# Reading a Nanobody Interface on Ribosomal Protein bS6

## The two chains and the site

Target, small ribosomal subunit protein bS6 from Chloroflexota (possibly one domain of it): MREYELTYIVRPDIDDEAVATVASRVEQTITANGGRVLKSTSWGKRRLAYPIRRYNEGTYILLRAEMADRAIREVERQLKLSEDVIRHLLVRVEEPEAAEAAVPPEPPAQPEAPAE

Binder, the starting nanobody: QVQLQESGGGLVEAGGSLRLSCLGSGLTIGTYTMGWFRQAPGKEREFVASISKSGSFINYADSVKGRFTISRDNAKNTVYLQMSSLKPEDTAVYYCAGIRGGRWSVWGQGTQVTVSS

This is the structural model for those sequences.
């Protein structure tokens, strides 16, 4: 299991209630597939460097998480299918000090729903 | 079946402060994204604030940014909304809510907040 940075951009024309739902679903997908969310924050609505699907701006959400292959696949599937996410970028975090001393990630990326 | 119970509402002068509480009486709120909504008479319900289950993603409506703070205390199974610099337009019934099944589907019964000028 490795640390990743996920940036995803949400359509600028959905309301805050829907933004919270999108963010909640991303976090749930990560945790349900054995991952752990470290941090998630909104940078708010920003002008895009170039138009995406004719939008000139979008709401940027940055998320740091520990994920294994299953969580990565499920998150990317979710974001690709979402009508509200117009772009995402998943990048592996490389930290020289952590990489030098790293213990291998724990193996069990089991799918499980949160208790309820 | 009541799973969320709000308290702390009341009458307050403009510029004043109130703290709302939302107790998870029928569920463990620490595993859910939680939020506050409000509805003024004759208006649609509107989003106020949300806090993710990890506590790291917090979102506010523009109308309350800098005046309201959402927080959670999982040991007490409670979500809070600290309201300050209250204005008459903040008058509404405030609802606690949680995301279950990918949508805001768990709701409290509401607490009245009235801000007089």

Residues are numbered sequentially along each chain as shown. All structures and binding outcomes described here come from computation; none has been tested in an experiment.

The target offers a helix and a neighboring strand region. On the helix, small or greasy residues (Val19, Ala20, Ala23) sit among acidic ones (Asp16, Glu17, Glu27). The strands contribute Val37, Lys39, Ser40, Thr41, Ser42 and Ile61.

In the starting model, the binder's Phe57, in CDR2, lies against Ala23 and the strands. CDR1 supplies Thr33, which meets Ser24, and CDR3 supplies Ile99, which rests on Thr21 and Ser24. Framework residues Phe37 and Phe47 and the CDR3 residue Trp104 cover the Glu17 end of the helix. This design is the first template. Each variant is compared with the current template and replaces it only if it is predicted to be better.

## CDR1 on the helix, CDR2 on the strands

The first variant changes threonine 33 to histidine. In the template, the binder's Thr33 hydrogen-bonds to the target's Ser24 and rests against it. The replacement is predicted to be strongly damaging, and the template stays. The model finds no reliable placement for the variant, so its contacts cannot be read. A likely reason is size: histidine is much bulkier than threonine.

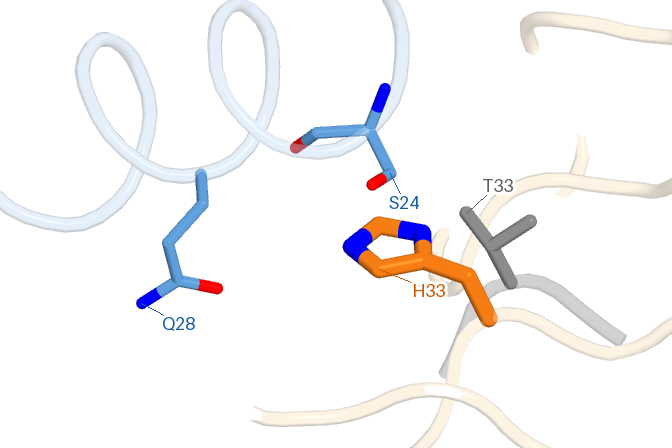
Threonine 33 to histidine, with the old side chain in gray, the new one in orange and the target's Ser24 and Gln28 in blue. In every panel, a dashed line is a polar contact in that particular model; some don't hold up in repeat predictions, and the text doesn't count them.

Next comes phenylalanine 57 to isoleucine. The binder's Phe57 touches Ala23, Ser40, Thr41, Ser42 and Ile61, and its backbone hydrogen-bonds to the backbone of Ser40. The variant is expected to be a far weaker binder, so Phe57 is kept. Again no dependable pose emerges. Isoleucine is greasy but smaller and not aromatic, so it probably fills this broad contact less well.

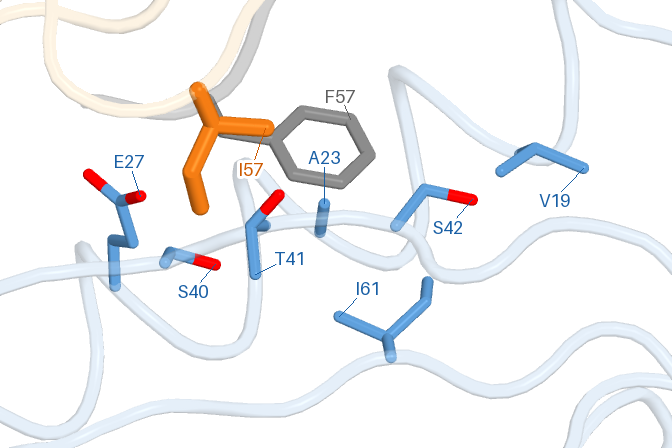
Phenylalanine 57 to isoleucine, laid onto the earlier design's pose, near Ala23, Ser40, Thr41, Ser42 and Ile61.

At the same position, phenylalanine 57 to tryptophan keeps an aromatic ring but enlarges it. The contacts at stake are the same five target residues and the backbone pairing with Ser40. Predicted affinity decreases sharply, and the template is unchanged. The variant's placement is too uncertain to interpret, though the extra bulk of tryptophan may be more than the site can accept.

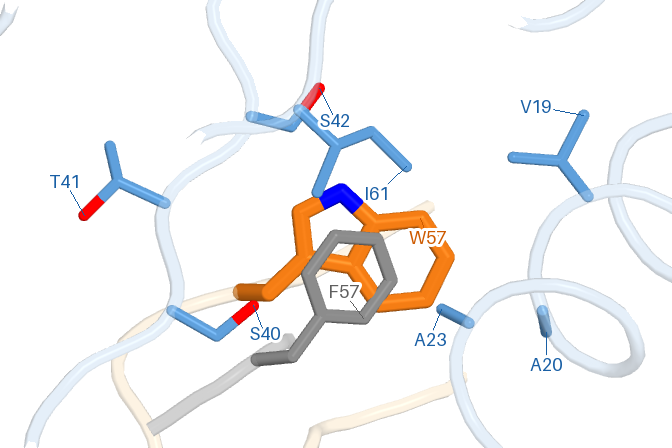
Phenylalanine 57 to tryptophan, near Ala23, Ser40, Thr41, Ser42 and Ile61.

## CDR3 and the middle of CDR2

The next variant carries isoleucine 99 to serine, in CDR3. Ile99 lies against the target's Thr21 and Ser24. The replacement is computed to be highly unfavorable and is dropped. No trustworthy pose is available, but serine is smaller and polar, so it likely gives up the greasy contact that isoleucine provides.

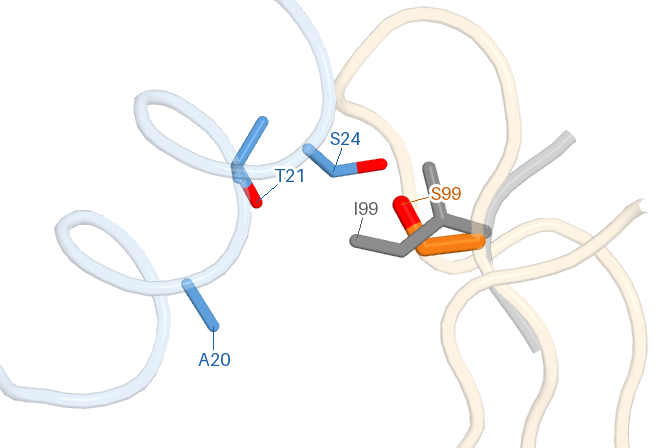
Isoleucine 99 to serine, laid onto the earlier design's pose, beside Ala20, Thr21 and Ser24.

In CDR2, serine 54 to tyrosine puts a large aromatic side chain where a small one only grazes the target's Glu27 and Val37. The change is predicted to destabilize the complex severely, and Ser54 remains. The model cannot settle the variant's position. Crowding by the much larger side chain is a reasonable suspicion.

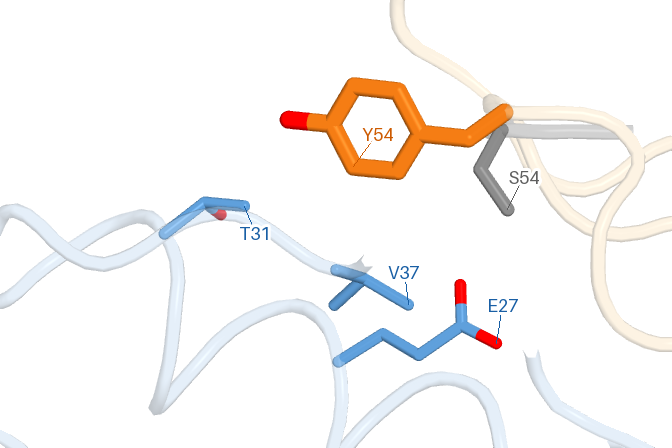
Serine 54 to tyrosine, near Glu27, Thr31 and Val37.

## The edge of CDR1 and lysine 53

Threonine 31 to asparagine alters a CDR1 residue that has no lasting contact with the target. This variant is predicted to be advantageous, and it becomes the new template. Asn31 makes no steady contact either, so the modelled interface does not explain the gain.

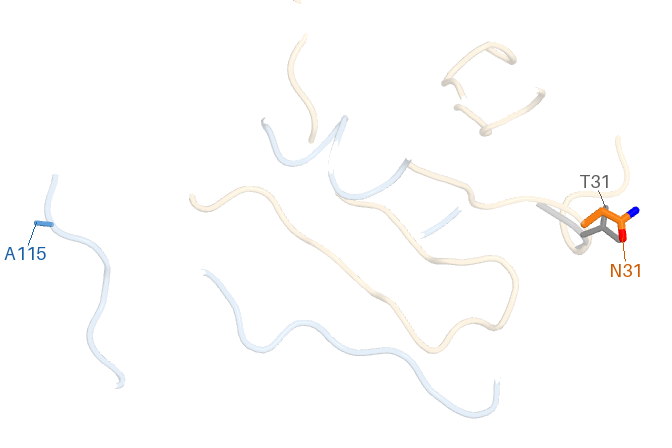
Threonine 31 to asparagine, with the target's Ala115 drawn.

With asparagine 31 in place, phenylalanine 57 to tryptophan is examined again. Phe57 still covers Ala23, Ser40, Thr41, Ser42 and Ile61 and keeps its backbone hydrogen bond with Ser40. On this template too, the replacement is expected to give a much weaker binder, and it is not carried forward. The pose is once more unreliable, which leaves excess size as the simplest inference.

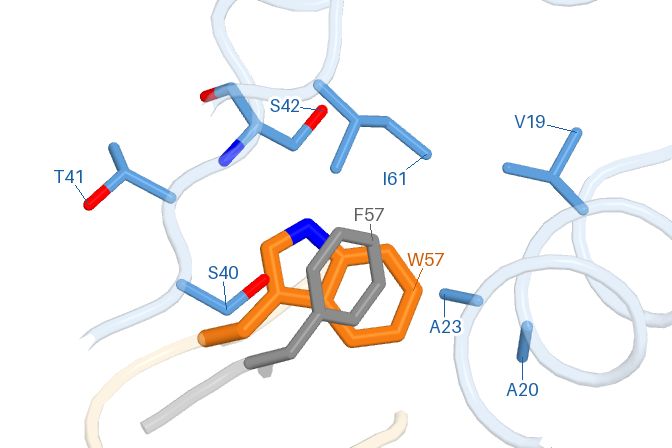
Phenylalanine 57 to tryptophan on the template with asparagine 31, near Ala23, Ser40, Thr41, Ser42 and Ile61.

Lysine 53 to glutamine removes a positive charge from CDR2. In the starting model Lys53 hydrogen-bonds to the target's Thr31, but in the current template it only skims Glu27, Gln28 and Thr31. Predicted affinity increases, and glutamine 53 joins the template. Gln53 touches the same three residues just as lightly. The visible difference is next door, where the backbone of the binder's Ser54 now hydrogen-bonds to Glu27. That new bond may contribute to the gain.

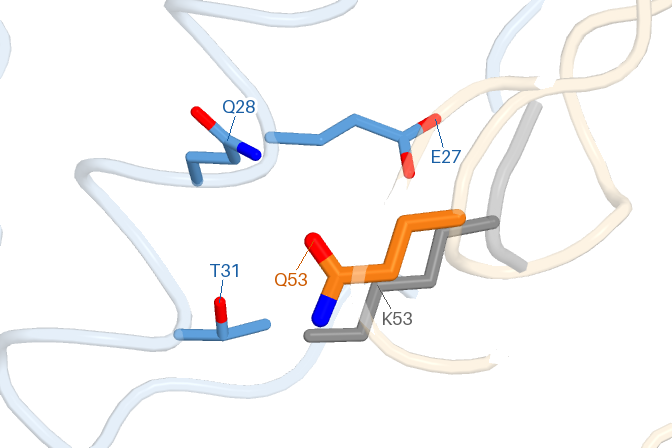
Lysine 53 to glutamine, near Glu27, Gln28 and Thr31.

## Beneath the loops: positions 33, 50 and 52

Threonine 33 to histidine is now placed on the template with asparagine 31 and glutamine 53. Thr33 still hydrogen-bonds to Ser24 and rests against it. The variant is computed to be strongly unfavorable, and threonine stays. This time the contacts are readable: His33 reaches both Ala20 and Ser24 but loses the hydrogen bond. More surface is touched, yet the larger side chain seems a poor substitute for compact, polar threonine.

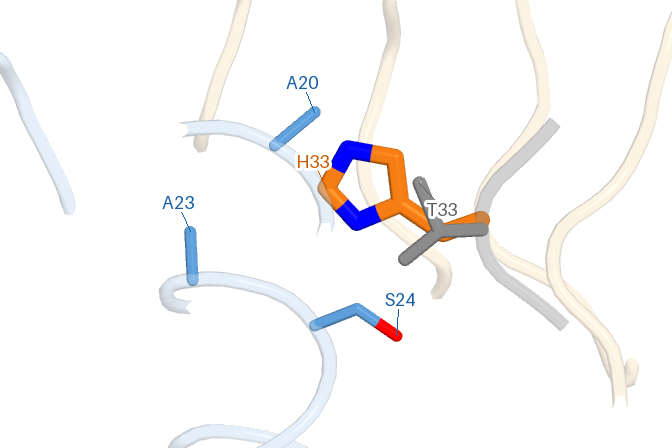
Threonine 33 to histidine on the updated template, near Ala20, Ala23 and Ser24.

Serine 50 to valine adds greasy bulk at a CDR2 position that makes only slight contact with the target's Ala20. The replacement is predicted to be damaging, so Ser50 is retained. Val50 does rest firmly on Ala20, and the binder's Ser56 gains contact with Ser40. These contacts look like improvements, so they do not explain the loss.

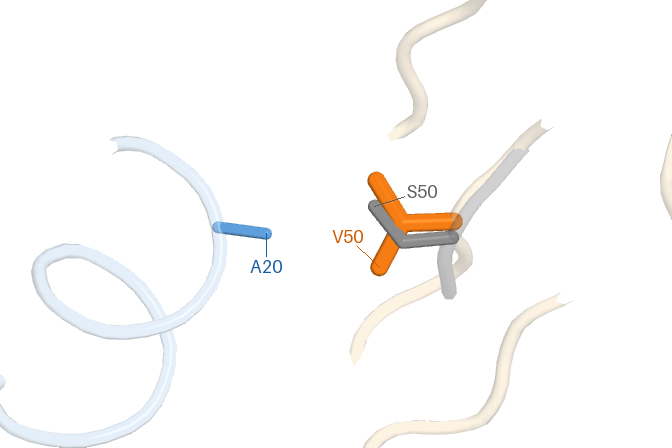
Serine 50 to valine, beside Ala20.

Serine 52 to asparagine exchanges one polar CDR2 residue for a slightly larger one. Ser52 hydrogen-bonds to the target's Glu27. The variant is predicted to destabilize the complex strongly, and it is set aside. Asn52 keeps a hydrogen bond to Glu27, but Thr33 loses its bond to Ser24, and Ser54 loses both its side-chain and backbone bonds to Glu27. The binder's Asp62 also comes near the target's Asp16, two negative charges that should repel. The extra size probably disturbs the neighbors.

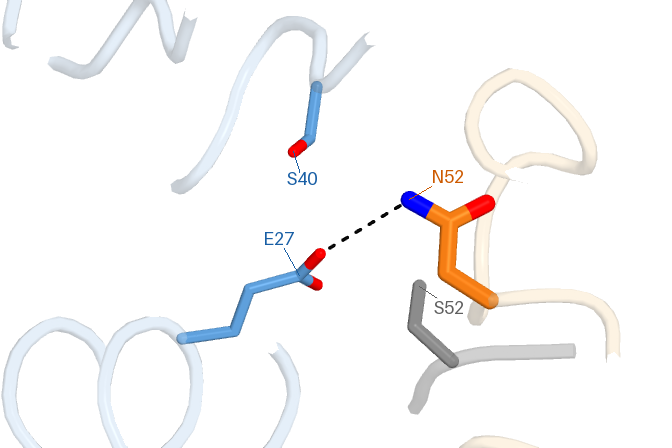
Serine 52 to asparagine, near Glu27 and Ser40.

Serine 50 to aspartate tries a negative charge where serine lightly meets Ala20. Predicted affinity falls steeply, and the template is kept. No pose can be trusted here. A charged group beside an alanine, on a helix face that also carries acidic residues, is plausibly unwelcome.

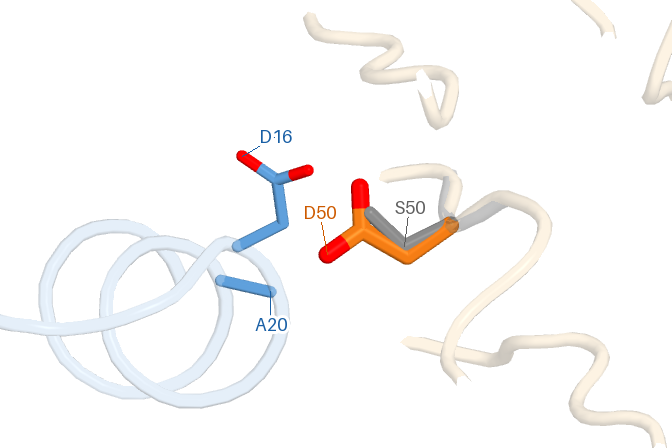
Serine 50 to aspartate, laid onto the earlier design's pose, near Asp16 and Ala20.

## The broad contact of CDR2

Phenylalanine 57 to tyrosine adds only a hydroxyl to the ring. In the template, Phe57 covers Ala23, Ser40, Thr41, Ser42 and Ile61. The variant is expected to be a weaker binder, and phenylalanine remains. Tyr57 holds on to Ala23, Ser42 and Ile61 but no longer covers Ser40 and Thr41. The added polar group may fit poorly in this largely greasy contact.

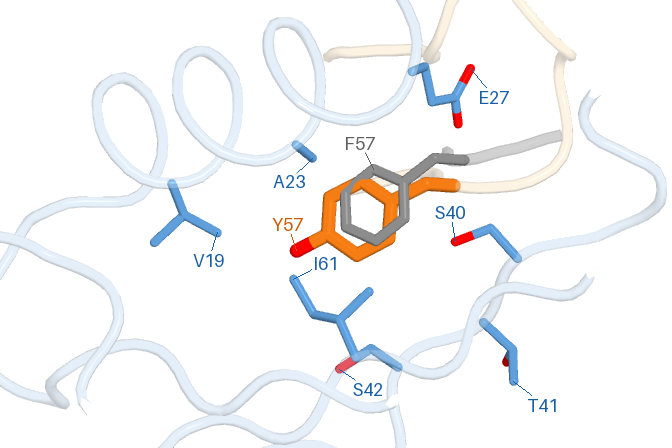
Phenylalanine 57 to tyrosine, near Ala23, Ser40, Thr41, Ser42 and Ile61.

Asparagine 59 to glutamine lengthens a side chain at the far end of CDR2 while keeping its amide. Asn59 only brushes the target's Asp16. The replacement is predicted to stabilize the complex and enters the template. The side chain of Gln59 hydrogen-bonds to the backbone of Asp16 and lies against Asp16 and Val19, while Ser56 gains contact with Ser40. The longer reach of glutamine is the likely advantage.

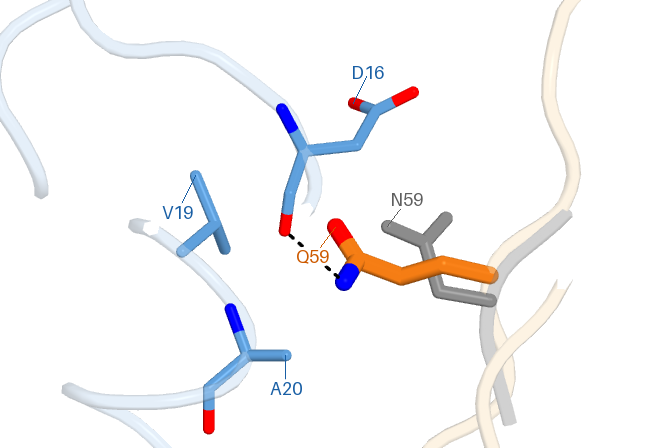
Asparagine 59 to glutamine, near Asp16, Val19 and Ala20.

Phenylalanine 57 to glutamine then replaces the ring with a polar chain. On the new template Phe57 touches Val19 as well as Ala23, Ser40, Thr41, Ser42 and Ile61, and pairs with the backbone of Ser40. The change is computed to be very unfavorable and is rejected. Gln57 makes only faint contact with the strands and Ala23. Gln59 shifts from Asp16 to Ala20, Ile99 leaves Ala20, and Asp62 approaches Asp16. A polar side chain appears unable to replace the greasy ring.

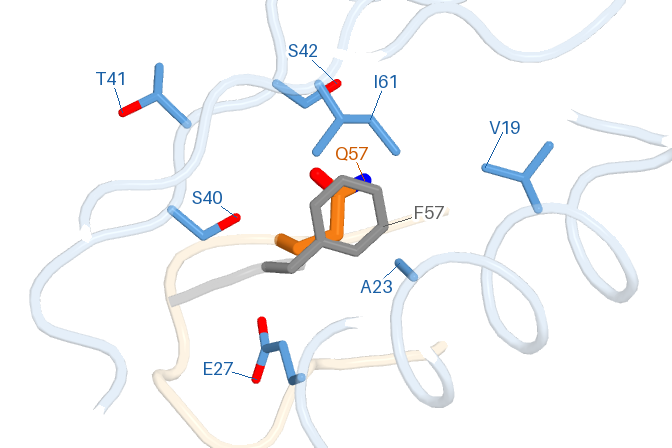
Phenylalanine 57 to glutamine, near Val19, Ala23, Ser40, Thr41, Ser42 and Ile61.

## Serines facing Glu27

Serine 54 to histidine enlarges a residue that, in this template, hydrogen-bonds to Glu27 through both side chain and backbone and rests on Val37. The variant is predicted to be severely damaging, so serine stays. His54 retains a hydrogen bond to Glu27 and the Val37 contact, but the backbone bond is gone. Thr33 and Ser52 also lose their hydrogen bonds, and Phe57 loses Val19. Greater bulk is the probable cause.

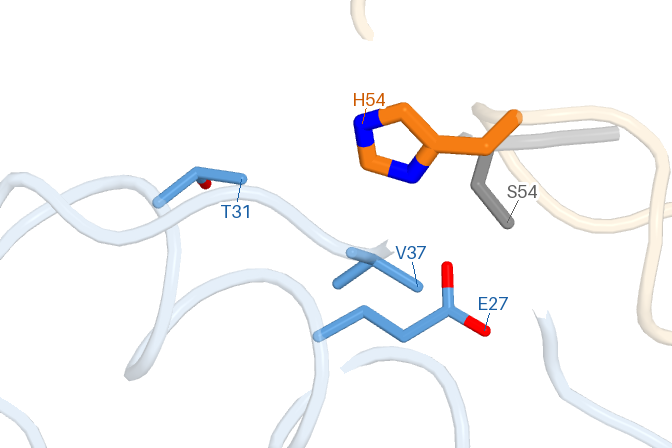
Serine 54 to histidine, near Glu27, Thr31 and Val37.

Serine 54 to aspartate keeps the side chain fairly small but makes it negative, with the same Glu27 and Val37 contacts at risk. It is expected to bind far more weakly, and the template holds. The modelled binder sits differently on the target, and Asp54 has no steady contact. Repulsion from the negative Glu27 is a natural inference.

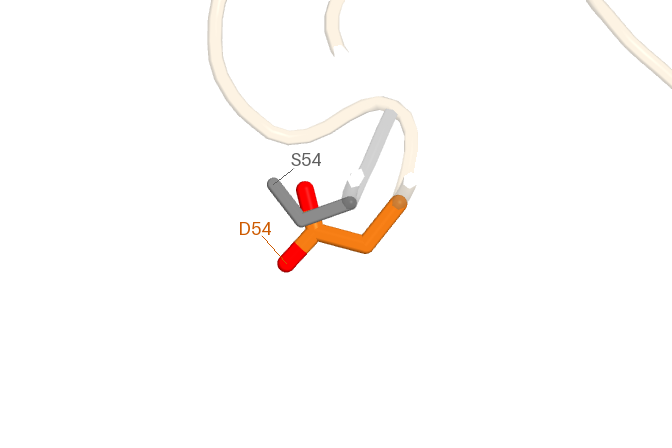
Serine 54 to aspartate, with the old binder laid onto the new pose and no target residue close enough to be drawn.

Serine 52 to asparagine returns on the template that carries glutamine 59. Ser52 again hydrogen-bonds to Glu27. The replacement is predicted to be strongly damaging here as well, and serine is kept. Asn52 preserves its own bond to Glu27, while Thr33 loses Ser24 and Ser54 loses both bonds to Glu27. As before, the slightly larger side chain seems to cost its neighbors more than it offers.

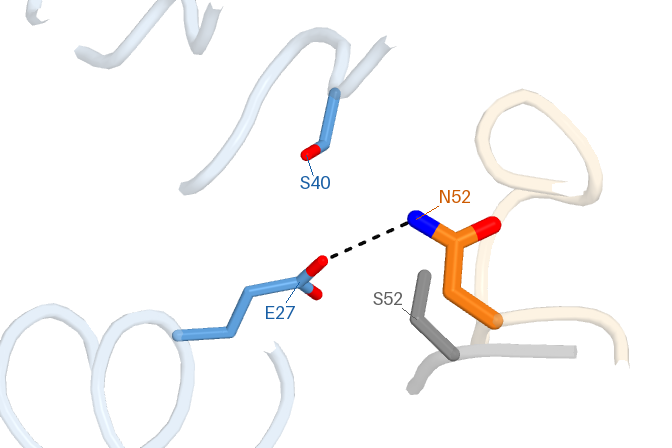
Serine 52 to asparagine on the template with glutamine 59, near Glu27 and Ser40.

## The complete interface

The best design overall carries threonine 31 to asparagine, lysine 53 to glutamine and asparagine 59 to glutamine. It is predicted to be a far stronger binder than the starting nanobody, and its modelled interface is confident.

Final binder: QVQLQESGGGLVEAGGSLRLSCLGSGLTIGNYTMGWFRQAPGKEREFVASISQSGSFIQYADSVKGRFTISRDNAKNTVYLQMSSLKPEDTAVYYCAGIRGGRWSVWGQGTQVTVSS

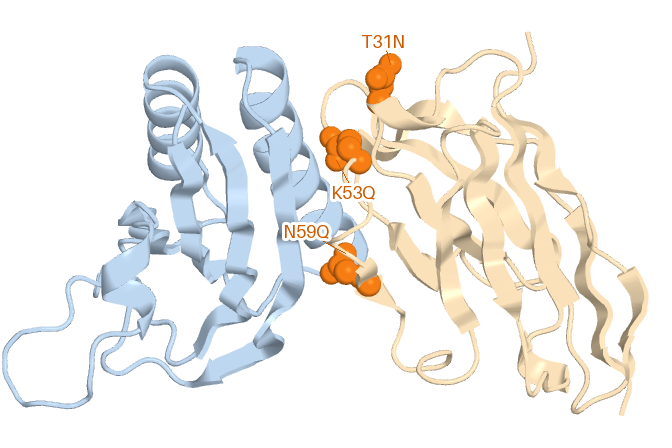
The whole final complex, with the target in pale blue, the binder in pale orange and the side chains that differ from the start as orange spheres.

## What this target wants from a binder

The predictions favor a greasy aromatic ring at the center of CDR2. Phenylalanine 57 spans the helix and strands, and every alternative modelled there is worse: isoleucine, tryptophan and glutamine by a wide margin, tyrosine by less. The site seems to want that ring's size without added polarity.

Around it, small polar residues are favored. Ser52 and Ser54 engage Glu27, and Thr33 engages Ser24. Larger side chains at these positions are predicted to be harmful even when some contacts survive, and a negative charge at 54 should be avoided. Position 50 also favors serine over valine or aspartate, though the valine result has no clear explanation.

At the Asp16 end, glutamine 59 is favored for its reach. In CDR3, isoleucine 99 supplies a greasy contact with the helix that serine is not expected to replace. Phe37, Phe47 and Trp104 also line the helix in the model, but no replacements there test their importance.

Glutamine 53 and asparagine 31 are favored too, with less certain reasons: the first touches the target only lightly, and the second makes no steady contact at all. Contacts are a useful guide to this interface, but they do not account for every predicted gain or loss.